An antibody Fv against a Ligilactobacillus bacteriocin immunity protein

A glutamate projects from the first helix of this Ligilactobacillus bacteriocin immunity protein, between an arginine one turn earlier and a glutamine one turn later. The binder is an antibody Fv facing this mostly helical site. Every structure and binding outcome here is a computed prediction, with no affinity measurement behind it.

The target sequence is: MKSRKEIARLANELTQALEQSTDDKVFLKIVAYGKDALDKRQIAPQIIMEKMVTASYEAVLRGKGKIKMSAETLVIVKQMEELSRTRSILPFRRYDPWD

The starting binder is: VH: EVQLQQSGPELVQPGASVKISCKTSGYTLYILSIHWVKQSHGKSLEWIGGIFVAAGLTSYKQSFKDKATLTVDKSSSTAYMELNSLTSEDSAVYYCATLDFYYWGQGTLVTVSA VL: DILLTQSPAILSVSPGERVSFSCRASQSVGRYLHWFQQRINGSPRLLIEYANILASGIPSRFSGSGSGTDFTLTINSVESEDIADYYCQQNFQTRQTFGSGTKLEIK

Structure prediction before any mutation:
């Protein structure tokens, strides 16, 4: 089990790795979503990772061969999927859902 | 807890190369980036580059692209930075760091004798 | 690359005083701005992450504020062990940058 702050740090690291792995505009939009969502601190980082993973696979399916994941990109997406299932310590008792 | 142990100080001659190691413990390298930072005496911190271990994906500051090479040996949980064609401008303390700089190595002093 | 400009270069204050460090980014980094302390002969230590979140083990006299381009690190009541260099750093982009640093002197 990891702290919420540690999971958020890992999510940010994987989002940056995804950005570095690709020049594809669709994936870069997924990256932009991830950075913005992590910055707003309104949604658990595991949910953000899940949404980015889903969007990544959907981008490939809808692209019908025009959009492909490199081996490097796929490794990163799979790590994001693993993090999306990682349990965390309960949040603080404040109105901020991260606290 | 993550710990980063760097190799010891290096005294080298101009034109030589040096390879600095950064061994991680308490965490798997598969889900981490290892970053490298230069600090010349009395100066600020300068990001050199990073390596995302699971994919072997590297990024470099433009000025370091021809100077530094980042690698990793997953079996030993050790990251490496090689600096080539050393000059006196390369004399500095070099740090490795991980988890968005939450954990830092102790630093490696490289001295290029003029 | 995103330039981080820290001011002033040196702060000289008495124990117990409130002190603020400034960091300005050349373009918006959201809240992807972090603060580090480096004591003489030491490695940098994370103080504040993501603009305003206190890192583990850091005393509550430290706080951070700001977003976008303008950021502030504050020590509410300076203590002698706070003699150090202070750096801001951004990780909004893959190519990360550090500020030039501010030296804190206690007098």
């Amino acid at each position: 089990m990891k702290s919420r702050k540690e999971i958020a740090r890992l999510a940010n690291e994987l989002t940056q790795a995804l950005e570095q792995s690709t020049d594809d505009k669709v994936f870069l939009k997924i990256v932009a979503y991830g950075k913005d969502a992590l910055d707003k601190r309104q949604i658990a980082p595991q949910i953000i990772m899940e949404k980015m993973v889903t969007a990544s696979y959907e981008a490939v399916l809808r692209g019908k061969g025009k959009i492909k994941m490199s081996a490097e990109t796929l490794v990163i997406v799979k790590q994001m999927e693993e993090l999306s299932r990682t349990r965390s310590i309960l949040p603080f008792r404040r109105y901020d859902p991260w606290d | 807890e993550v710990q980063l142990q760097q190799s010891g100080p290096e005294l080298v001659q101009p034109g030589a190369s040096v390879k600095i190691s950064c061994k991680t413990s308490g965490y798997t390298l598969y889900i981490l980036s290892i970053h490298w930072v230069k600090q010349s005496h009395g100066k600020s911190l300068e990001w050199i580059g990073g390596i995302f271990v699971a994919a072997g994906l590297t990024s470099y500051k433009q000025s370091f692209k021809d100077k530094a090479t980042l690698t990793v040996d997953k079996s030993s949980s050790t990251a490496y930075m090689e600096l080539n064609s050393l000059t006196s401008e390369d004399s500095a303390v070099y740090y490795c760091a991980t988890l968005d700089f939450y954990y830092w190595g102790q630093g490696t002093l490289v001295t290029v004798s003029a | 690359d995103i330039l981080l400009t820290q001011s002033p270069a040196i702060l000289s204050v008495s124990p117990g005083e409130r002190v603020s460090f400034s960091c300005r980014a050349s373009q918006s980094v959201g809240r992807y701005l972090h603060w580090f302390q480096q004591r003489i002969n030491g490695s940098p230590r994370l103080l504040i992450e993501y603009a305003n979140i206190l890192a583990s083990g850091i005393p509550s006299r430290f706080s951070g504020s700001g977003s976008g381009t303008d950021f502030t690190l504050t020590i509410n009541s300076v203590e002698s062990e706070d003699i150090a260099d202070y750096y801001c750093q951004q990780n909004f982009q893959t190519r990360q940058t550090f500020g030039s640093g501010t030296k804190l002197e206690i007098k």

Numbering runs sequentially along each chain. Binder residues are marked heavy-chain or light-chain, and all others belong to the target. Each step modifies the reference, the best design so far, and is compared with it.

Could heavy-chain L29E give the binder a tighter predicted hold on the target? No, a far looser one, and the starting design remains the reference. This CDR-H1 leucine has no steady target contact, and the variant cannot be placed reliably. Contacts do not explain the loss, though a charge here may disturb the loop's shape.

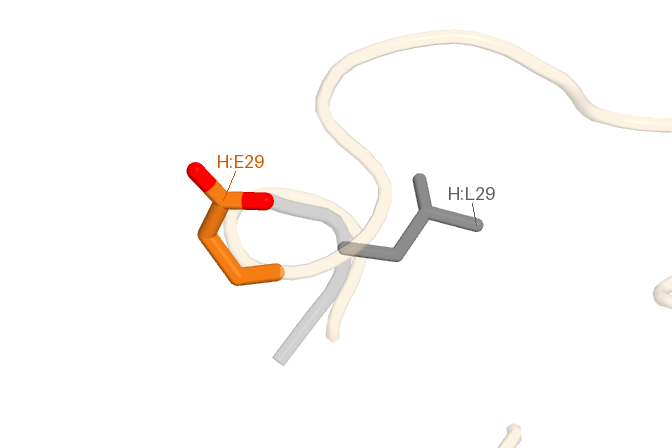
Heavy-chain L29E has no target residue near enough to draw; close-ups show old side chains in gray, new ones in orange and target residues in blue. Throughout, dashed lines are the polar contacts of just the one model drawn; the text goes by what most predictions agree on, which may be fewer bonds.

What is the verdict on heavy-chain L57M + heavy-chain D100N + light-chain F92P? Unfavourable, with weaker predicted binding, so the set is dropped. In the reference, heavy-chain L57 rests against Q20 and S21, heavy-chain D100 lies near the similarly charged E13, and the light-chain F92 backbone hydrogen-bonds to K35. Proline could distort that backbone, but the variant's placement is uncertain and no single substitution can be blamed.

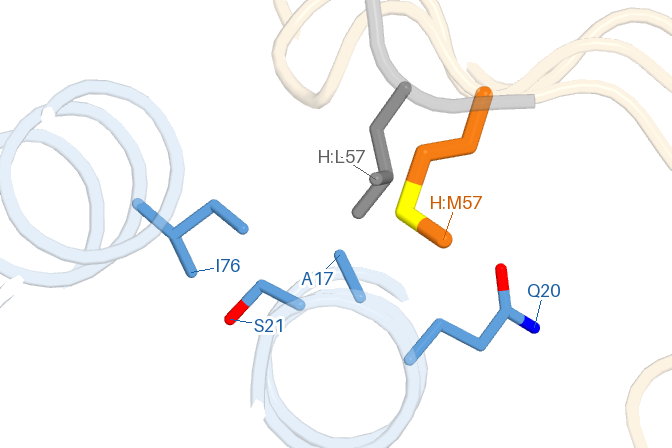
Heavy-chain L57M is shown with target A17, Q20, S21 and I76.

Does heavy-chain V53T + L57I + Y102D strengthen the modelled binding? No, it gets far weaker, and the reference stays. Heavy-chain V53 has no lasting contact, while heavy-chain L57 meets Q20 and S21 and heavy-chain Y102 lies against R9. Aspartate complements arginine in charge but lacks tyrosine's broad ring. That loss may matter, although no trustworthy complex emerges to show it.

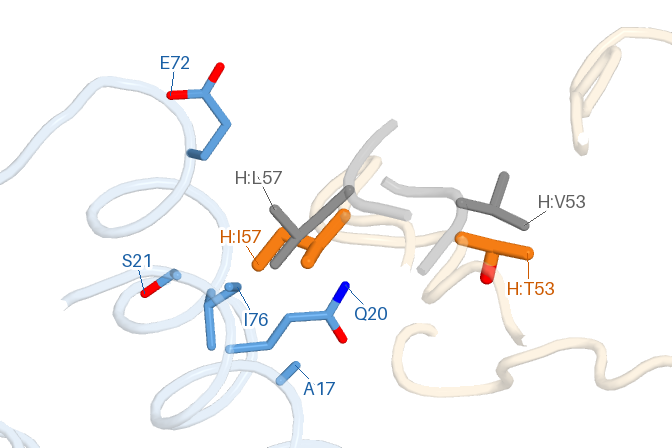
Heavy-chain L57I + V53T, overlaid on the earlier pose, is shown with target A17, Q20, S21, E72 and I76.

Is it true or false that heavy-chain Y27F + heavy-chain L99Y + light-chain E49Y would impair recognition of the target? True; predicted recognition is badly impaired, and the set is discarded. Heavy-chain Y27 makes no steady contact, heavy-chain L99 touches L10, and light-chain E49, a framework residue, forms a salt bridge with R9. The variant's position is unresolved, but losing that charge pair or crowding CDR-H3 could each contribute.

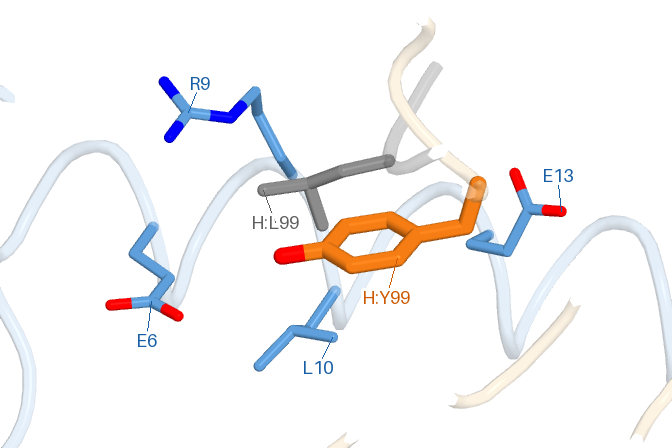
Heavy-chain L99Y is shown with target E6, R9, L10 and E13.

Does the heavy-chain Y30E variant still hold onto the target as well as before? Yes, about as well in the prediction, so the reference is unchanged. Tyrosine and glutamate both merely graze Q79, suggesting that little is at stake in this exchange. Heavy-chain S59 loses contact with Q20 at no evident cost.

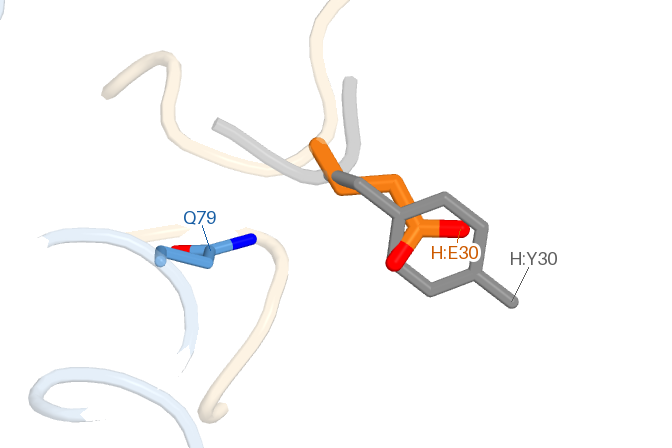
Heavy-chain Y30E is shown with target Q79.

If heavy-chain L32E + light-chain Y32F + light-chain F92S were made, would you expect a stronger or weaker binder? The prediction is far weaker, and none is kept. Heavy-chain L32 sits against L10. Light-chain Y32 lies along N12, K35 and D39 and hydrogen-bonds to the K35 backbone, while the light-chain F92 backbone also bonds to K35. Putting a charge against hydrophobic L10 is a plausible cost, as is removing the tyrosine hydroxyl, but there is no dependable structure of the variant.

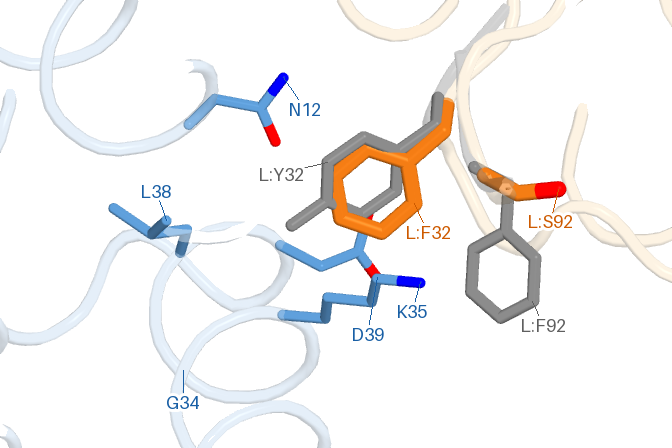
Light-chain Y32F + F92S, overlaid on the earlier pose, is shown with target N12, G34, K35, L38 and D39.

Could heavy-chain F52M tighten the predicted hold? No, it loosens it, and phenylalanine stays. This CDR-H2 ring covers a hydrophobic patch formed by L14, A17 and I76. The methionine variant does not settle convincingly on the target, perhaps because a flexible chain fills the patch less well than a rigid, flat ring.

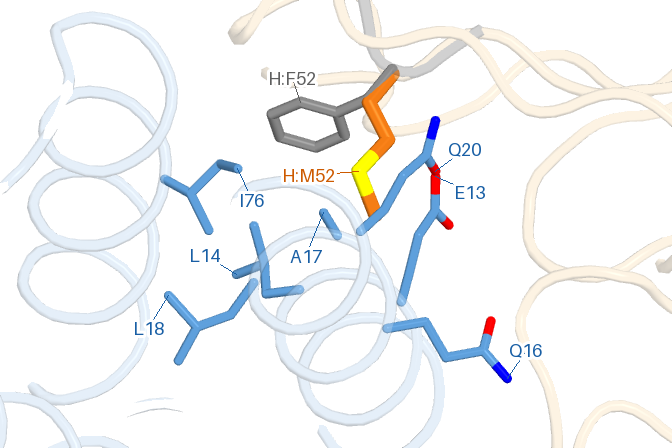
Heavy-chain F52M, overlaid on the earlier pose, is shown with target E13, L14, Q16, A17, L18, Q20 and I76.

What is the verdict on light-chain Y32H? Neutral; predicted binding is about the same, and tyrosine is retained. The smaller histidine only brushes N12, K35 and D39, and the hydrogen bond to the K35 backbone disappears. These contacts thus seem dispensable, at least while a polar ring occupies this CDR-L1 position.

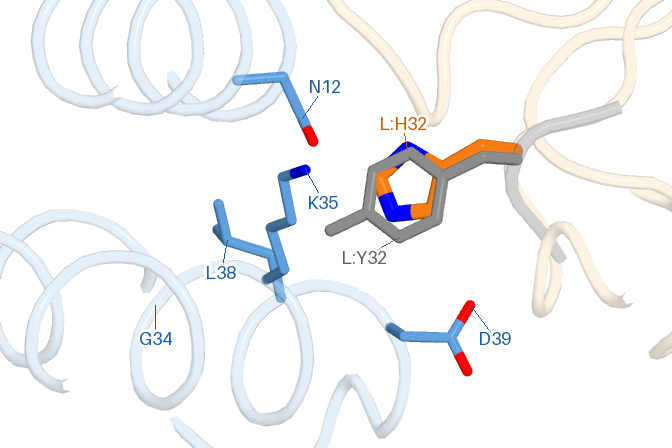
Light-chain Y32H is shown with target N12, G34, K35, L38 and D39.

Does heavy-chain D100G strengthen the modelled binding? Yes, greatly, and this variant becomes the reference. The CDR-H3 aspartate holds a negative charge close to E13, the glutamate in the first helix. Glycine removes that charge, and its backbone hydrogen-bonds to E13. Relief of repulsion is the likely reason. Heavy-chain D100N also removed the charge, but its companion substitutions may have masked any benefit.

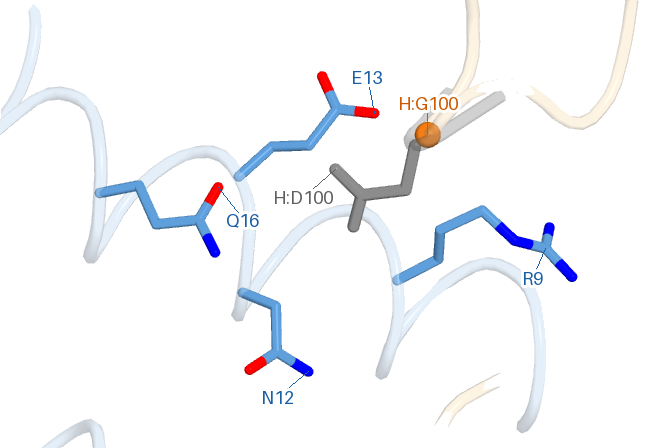
Heavy-chain D100G is shown with target R9, N12, E13 and Q16.

Is it true or false that heavy-chain L99G would impair recognition? False; predicted recognition improves, and the substitution joins the reference. The leucine by now only skims R9 and E13, as does the glycine. Elsewhere, heavy-chain A55 reaches I76, heavy-chain F52 loses L14 and I76, and the heavy-chain T58 backbone loses its hydrogen bond to Q20. These shifts do not explain the gain; a smaller residue may let CDR-H3 settle more easily.

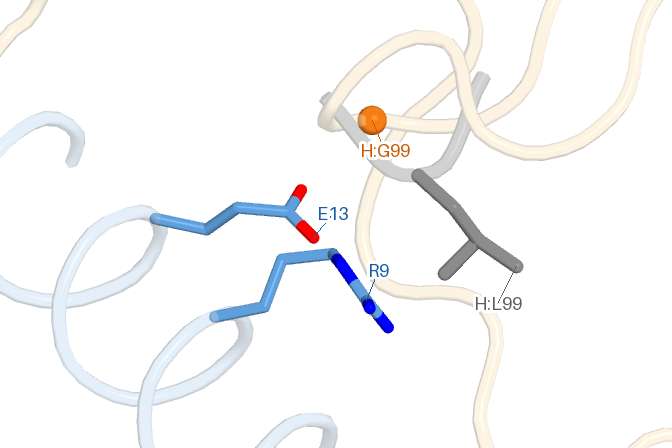
Heavy-chain L99G is shown with target R9 and E13.

Does the heavy-chain S33N + light-chain N91T + light-chain Q93R variant hold on as well as before? No, it is predicted to hold less well and is set aside. Heavy-chain S33 hydrogen-bonds to E13, which asparagine scarcely reaches. Light-chain position 91 keeps its faint contact with Q16, while position 93 loses its own. Heavy-chain F52 regains L14 and I76, and the heavy-chain G100 backbone bonds to E13 again. The lost serine bond is a reasonable suspect, though it is not tested alone.

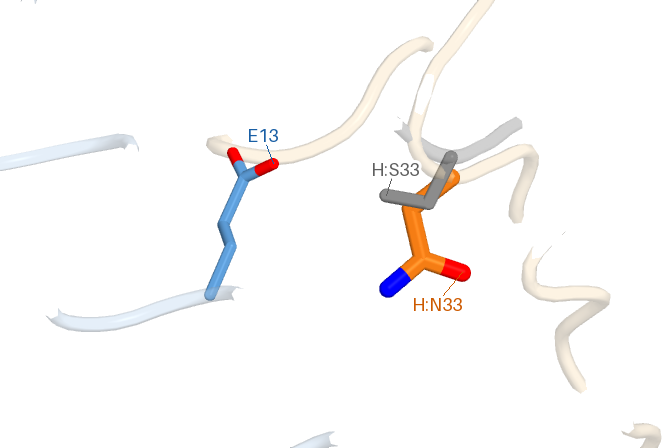
Heavy-chain S33N is shown with target E13.

If heavy-chain Y30D + light-chain G30L + light-chain I53Q were made, would you expect a stronger or weaker binder? The prediction is stronger, and all are carried forward. Heavy-chain position 30 trades tyrosine's contact with L10 for a salt bridge to K2, despite the nearby negative E6. Light-chain L30 leans on D39, which glycine hardly reached, and light-chain position 53 moves from K5 and R41 to W98. Light-chain R31 also gains a salt bridge to D39, and heavy-chain T58 and S59 engage Q20 again. Better charge pairing may help, but the credit is shared, and heavy-chain Y30E alone was neutral earlier.

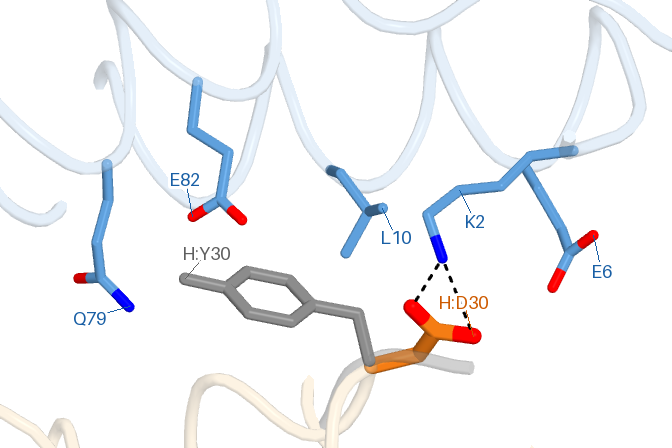
Heavy-chain Y30D is shown with target K2, E6, L10, Q79 and E82.

Could heavy-chain G99H tighten the predicted hold? No, it becomes far looser, so glycine stays. Histidine presses against E13, where glycine made only glancing contact. Together with the results for leucine and, less cleanly, tyrosine, this suggests that the position has little room for a side chain.

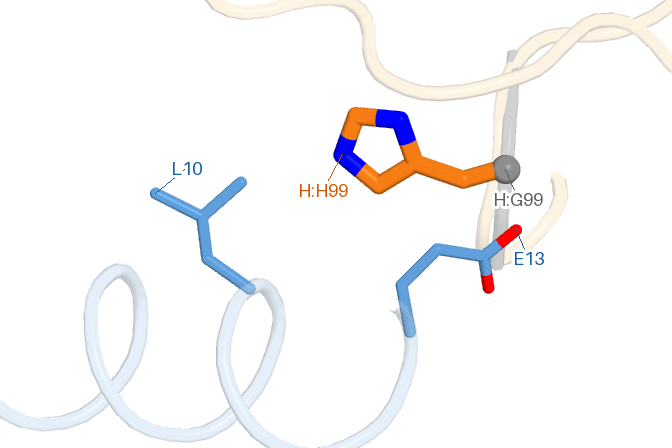
Heavy-chain G99H is shown with target L10 and E13.

What is the verdict on light-chain N52D + N91T + F92Y? Favourable: predicted binding improves, and this is the new reference. In CDR-L2, light-chain position 52 turns its hydrogen bond with R41 into a salt bridge. In CDR-L3, light-chain T91 keeps the backbone bond to Q16, and light-chain Y92 keeps both the backbone bond and close contact with K35. Light-chain R31 also settles against D39, and light-chain Q53 against R41. The new charge pair is the likeliest contributor, although the substitutions are not separated.

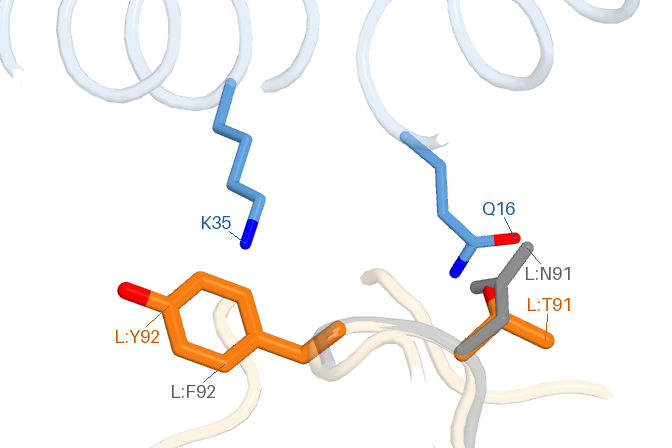
Light-chain F92Y + N91T is shown with target Q16 and K35.

Does heavy-chain G100I strengthen the modelled binding? No, it stays about the same, and glycine is kept. Isoleucine lies against R9, whereas glycine is only just in reach of R9 and E13. Light-chain E49 also moves against R9, and the heavy-chain S33 backbone bonds to E13. Since bulk is tolerated, the earlier gain here probably came from removing the charge.

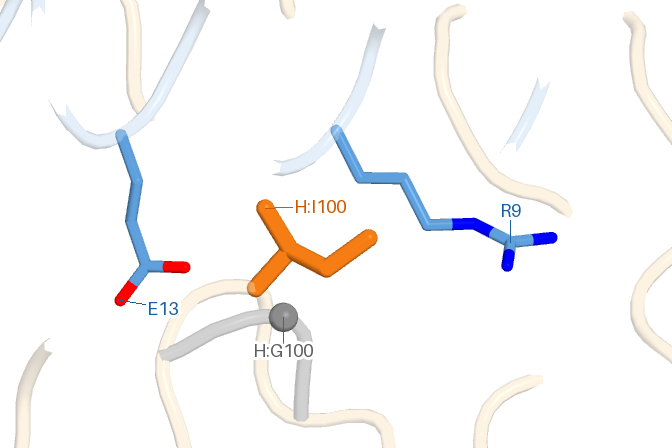
Heavy-chain G100I is shown with target R9 and E13.

Is it true or false that heavy-chain L57Y + light-chain R31Y + light-chain Y32R would impair recognition? True; predicted recognition suffers greatly, and the reference stands. Light-chain R31 grips D39 through a salt bridge and backbone hydrogen bonds and also lies against R41; tyrosine keeps only a trace of the R41 contact. Light-chain R32 takes over the salt bridge and still bonds to N12, but loses K35. Heavy-chain Y57 adds E72 to its Q20 and S21 contacts, while heavy-chain D30, A55 and S59 lose L10, V75 and Q20 respectively. A relocated charge pair may be unable to replace the original network, though any of these substitutions could contribute.

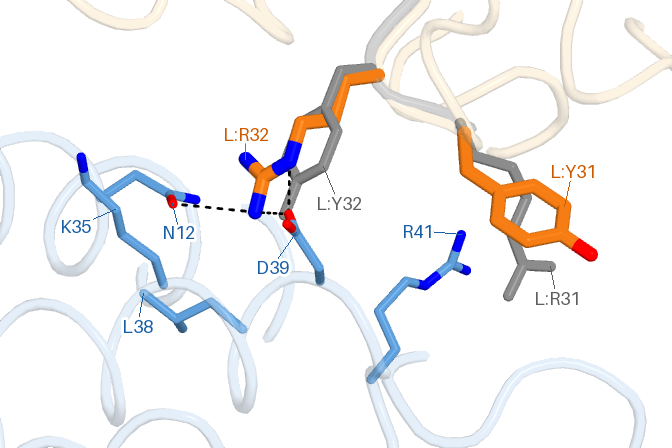
Light-chain Y32R + R31Y, with the old binder overlaid on the new pose, is shown with target N12, K35, L38, D39 and R41.

Does the heavy-chain L29F + S33H + G100T variant hold on as well as before? Yes, about as well by prediction, and it is not adopted. Heavy-chain position 29 stays peripheral, grazing K2 in place of E6. Heavy-chain H33 preserves hydrogen bonding to E13, adds a bond to Q20 and touches A17, while heavy-chain T100 meets R9. Losses may offset these gains, since heavy-chain A55 leaves V75 and heavy-chain T58 gives up its bond to Q20.

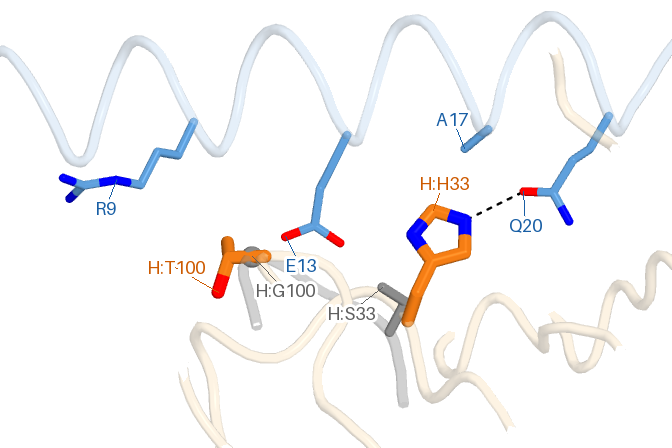
Heavy-chain S33H + G100T is shown with target R9, E13, A17 and Q20.

The best design overall carries heavy-chain Y30D + L99G + D100G and light-chain G30L + N52D + I53Q + N91T + F92Y. It is predicted to bind far better than the start, with a confidently modelled interface.

Its sequence is: VH: EVQLQQSGPELVQPGASVKISCKTSGYTLDILSIHWVKQSHGKSLEWIGGIFVAAGLTSYKQSFKDKATLTVDKSSSTAYMELNSLTSEDSAVYYCATGGFYYWGQGTLVTVSA VL: DILLTQSPAILSVSPGERVSFSCRASQSVLRYLHWFQQRINGSPRLLIEYADQLASGIPSRFSGSGSGTDFTLTINSVESEDIADYYCQQTYQTRQTFGSGTKLEIK

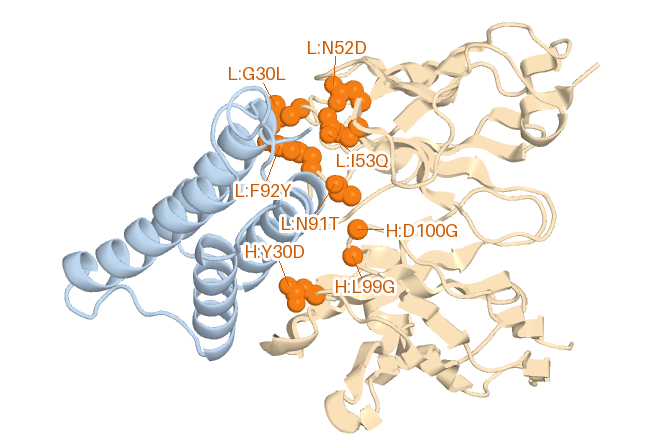
The final complex has the target in pale blue, the binder in pale orange and side chains that differ from the start as orange spheres.

Around target E13, the predictions favor an uncharged residue at heavy-chain 100, glycine at heavy-chain 99, and a hydrogen-bonding partner such as serine at heavy-chain 33. The hydrophobic surface of L10, L14, A17 and I76 suits heavy-chain L32 and the ring of heavy-chain F52. The favored design also pairs charges, with heavy-chain D30 at K2, light-chain E49 at R9, light-chain D52 at R41 and light-chain R31 at D39, though none is tested in isolation. Heavy-chain Y102 covers R9, heavy-chain L57 meets Q20 and S21, and a polar ring at light-chain 32 faces N12 and K35, while the CDR-L3 backbone bonds to Q16 and K35. The clearest things to avoid, by prediction, are an acid beside E13, bulk at heavy-chain 99, methionine at heavy-chain 52 and glutamate at heavy-chain 29.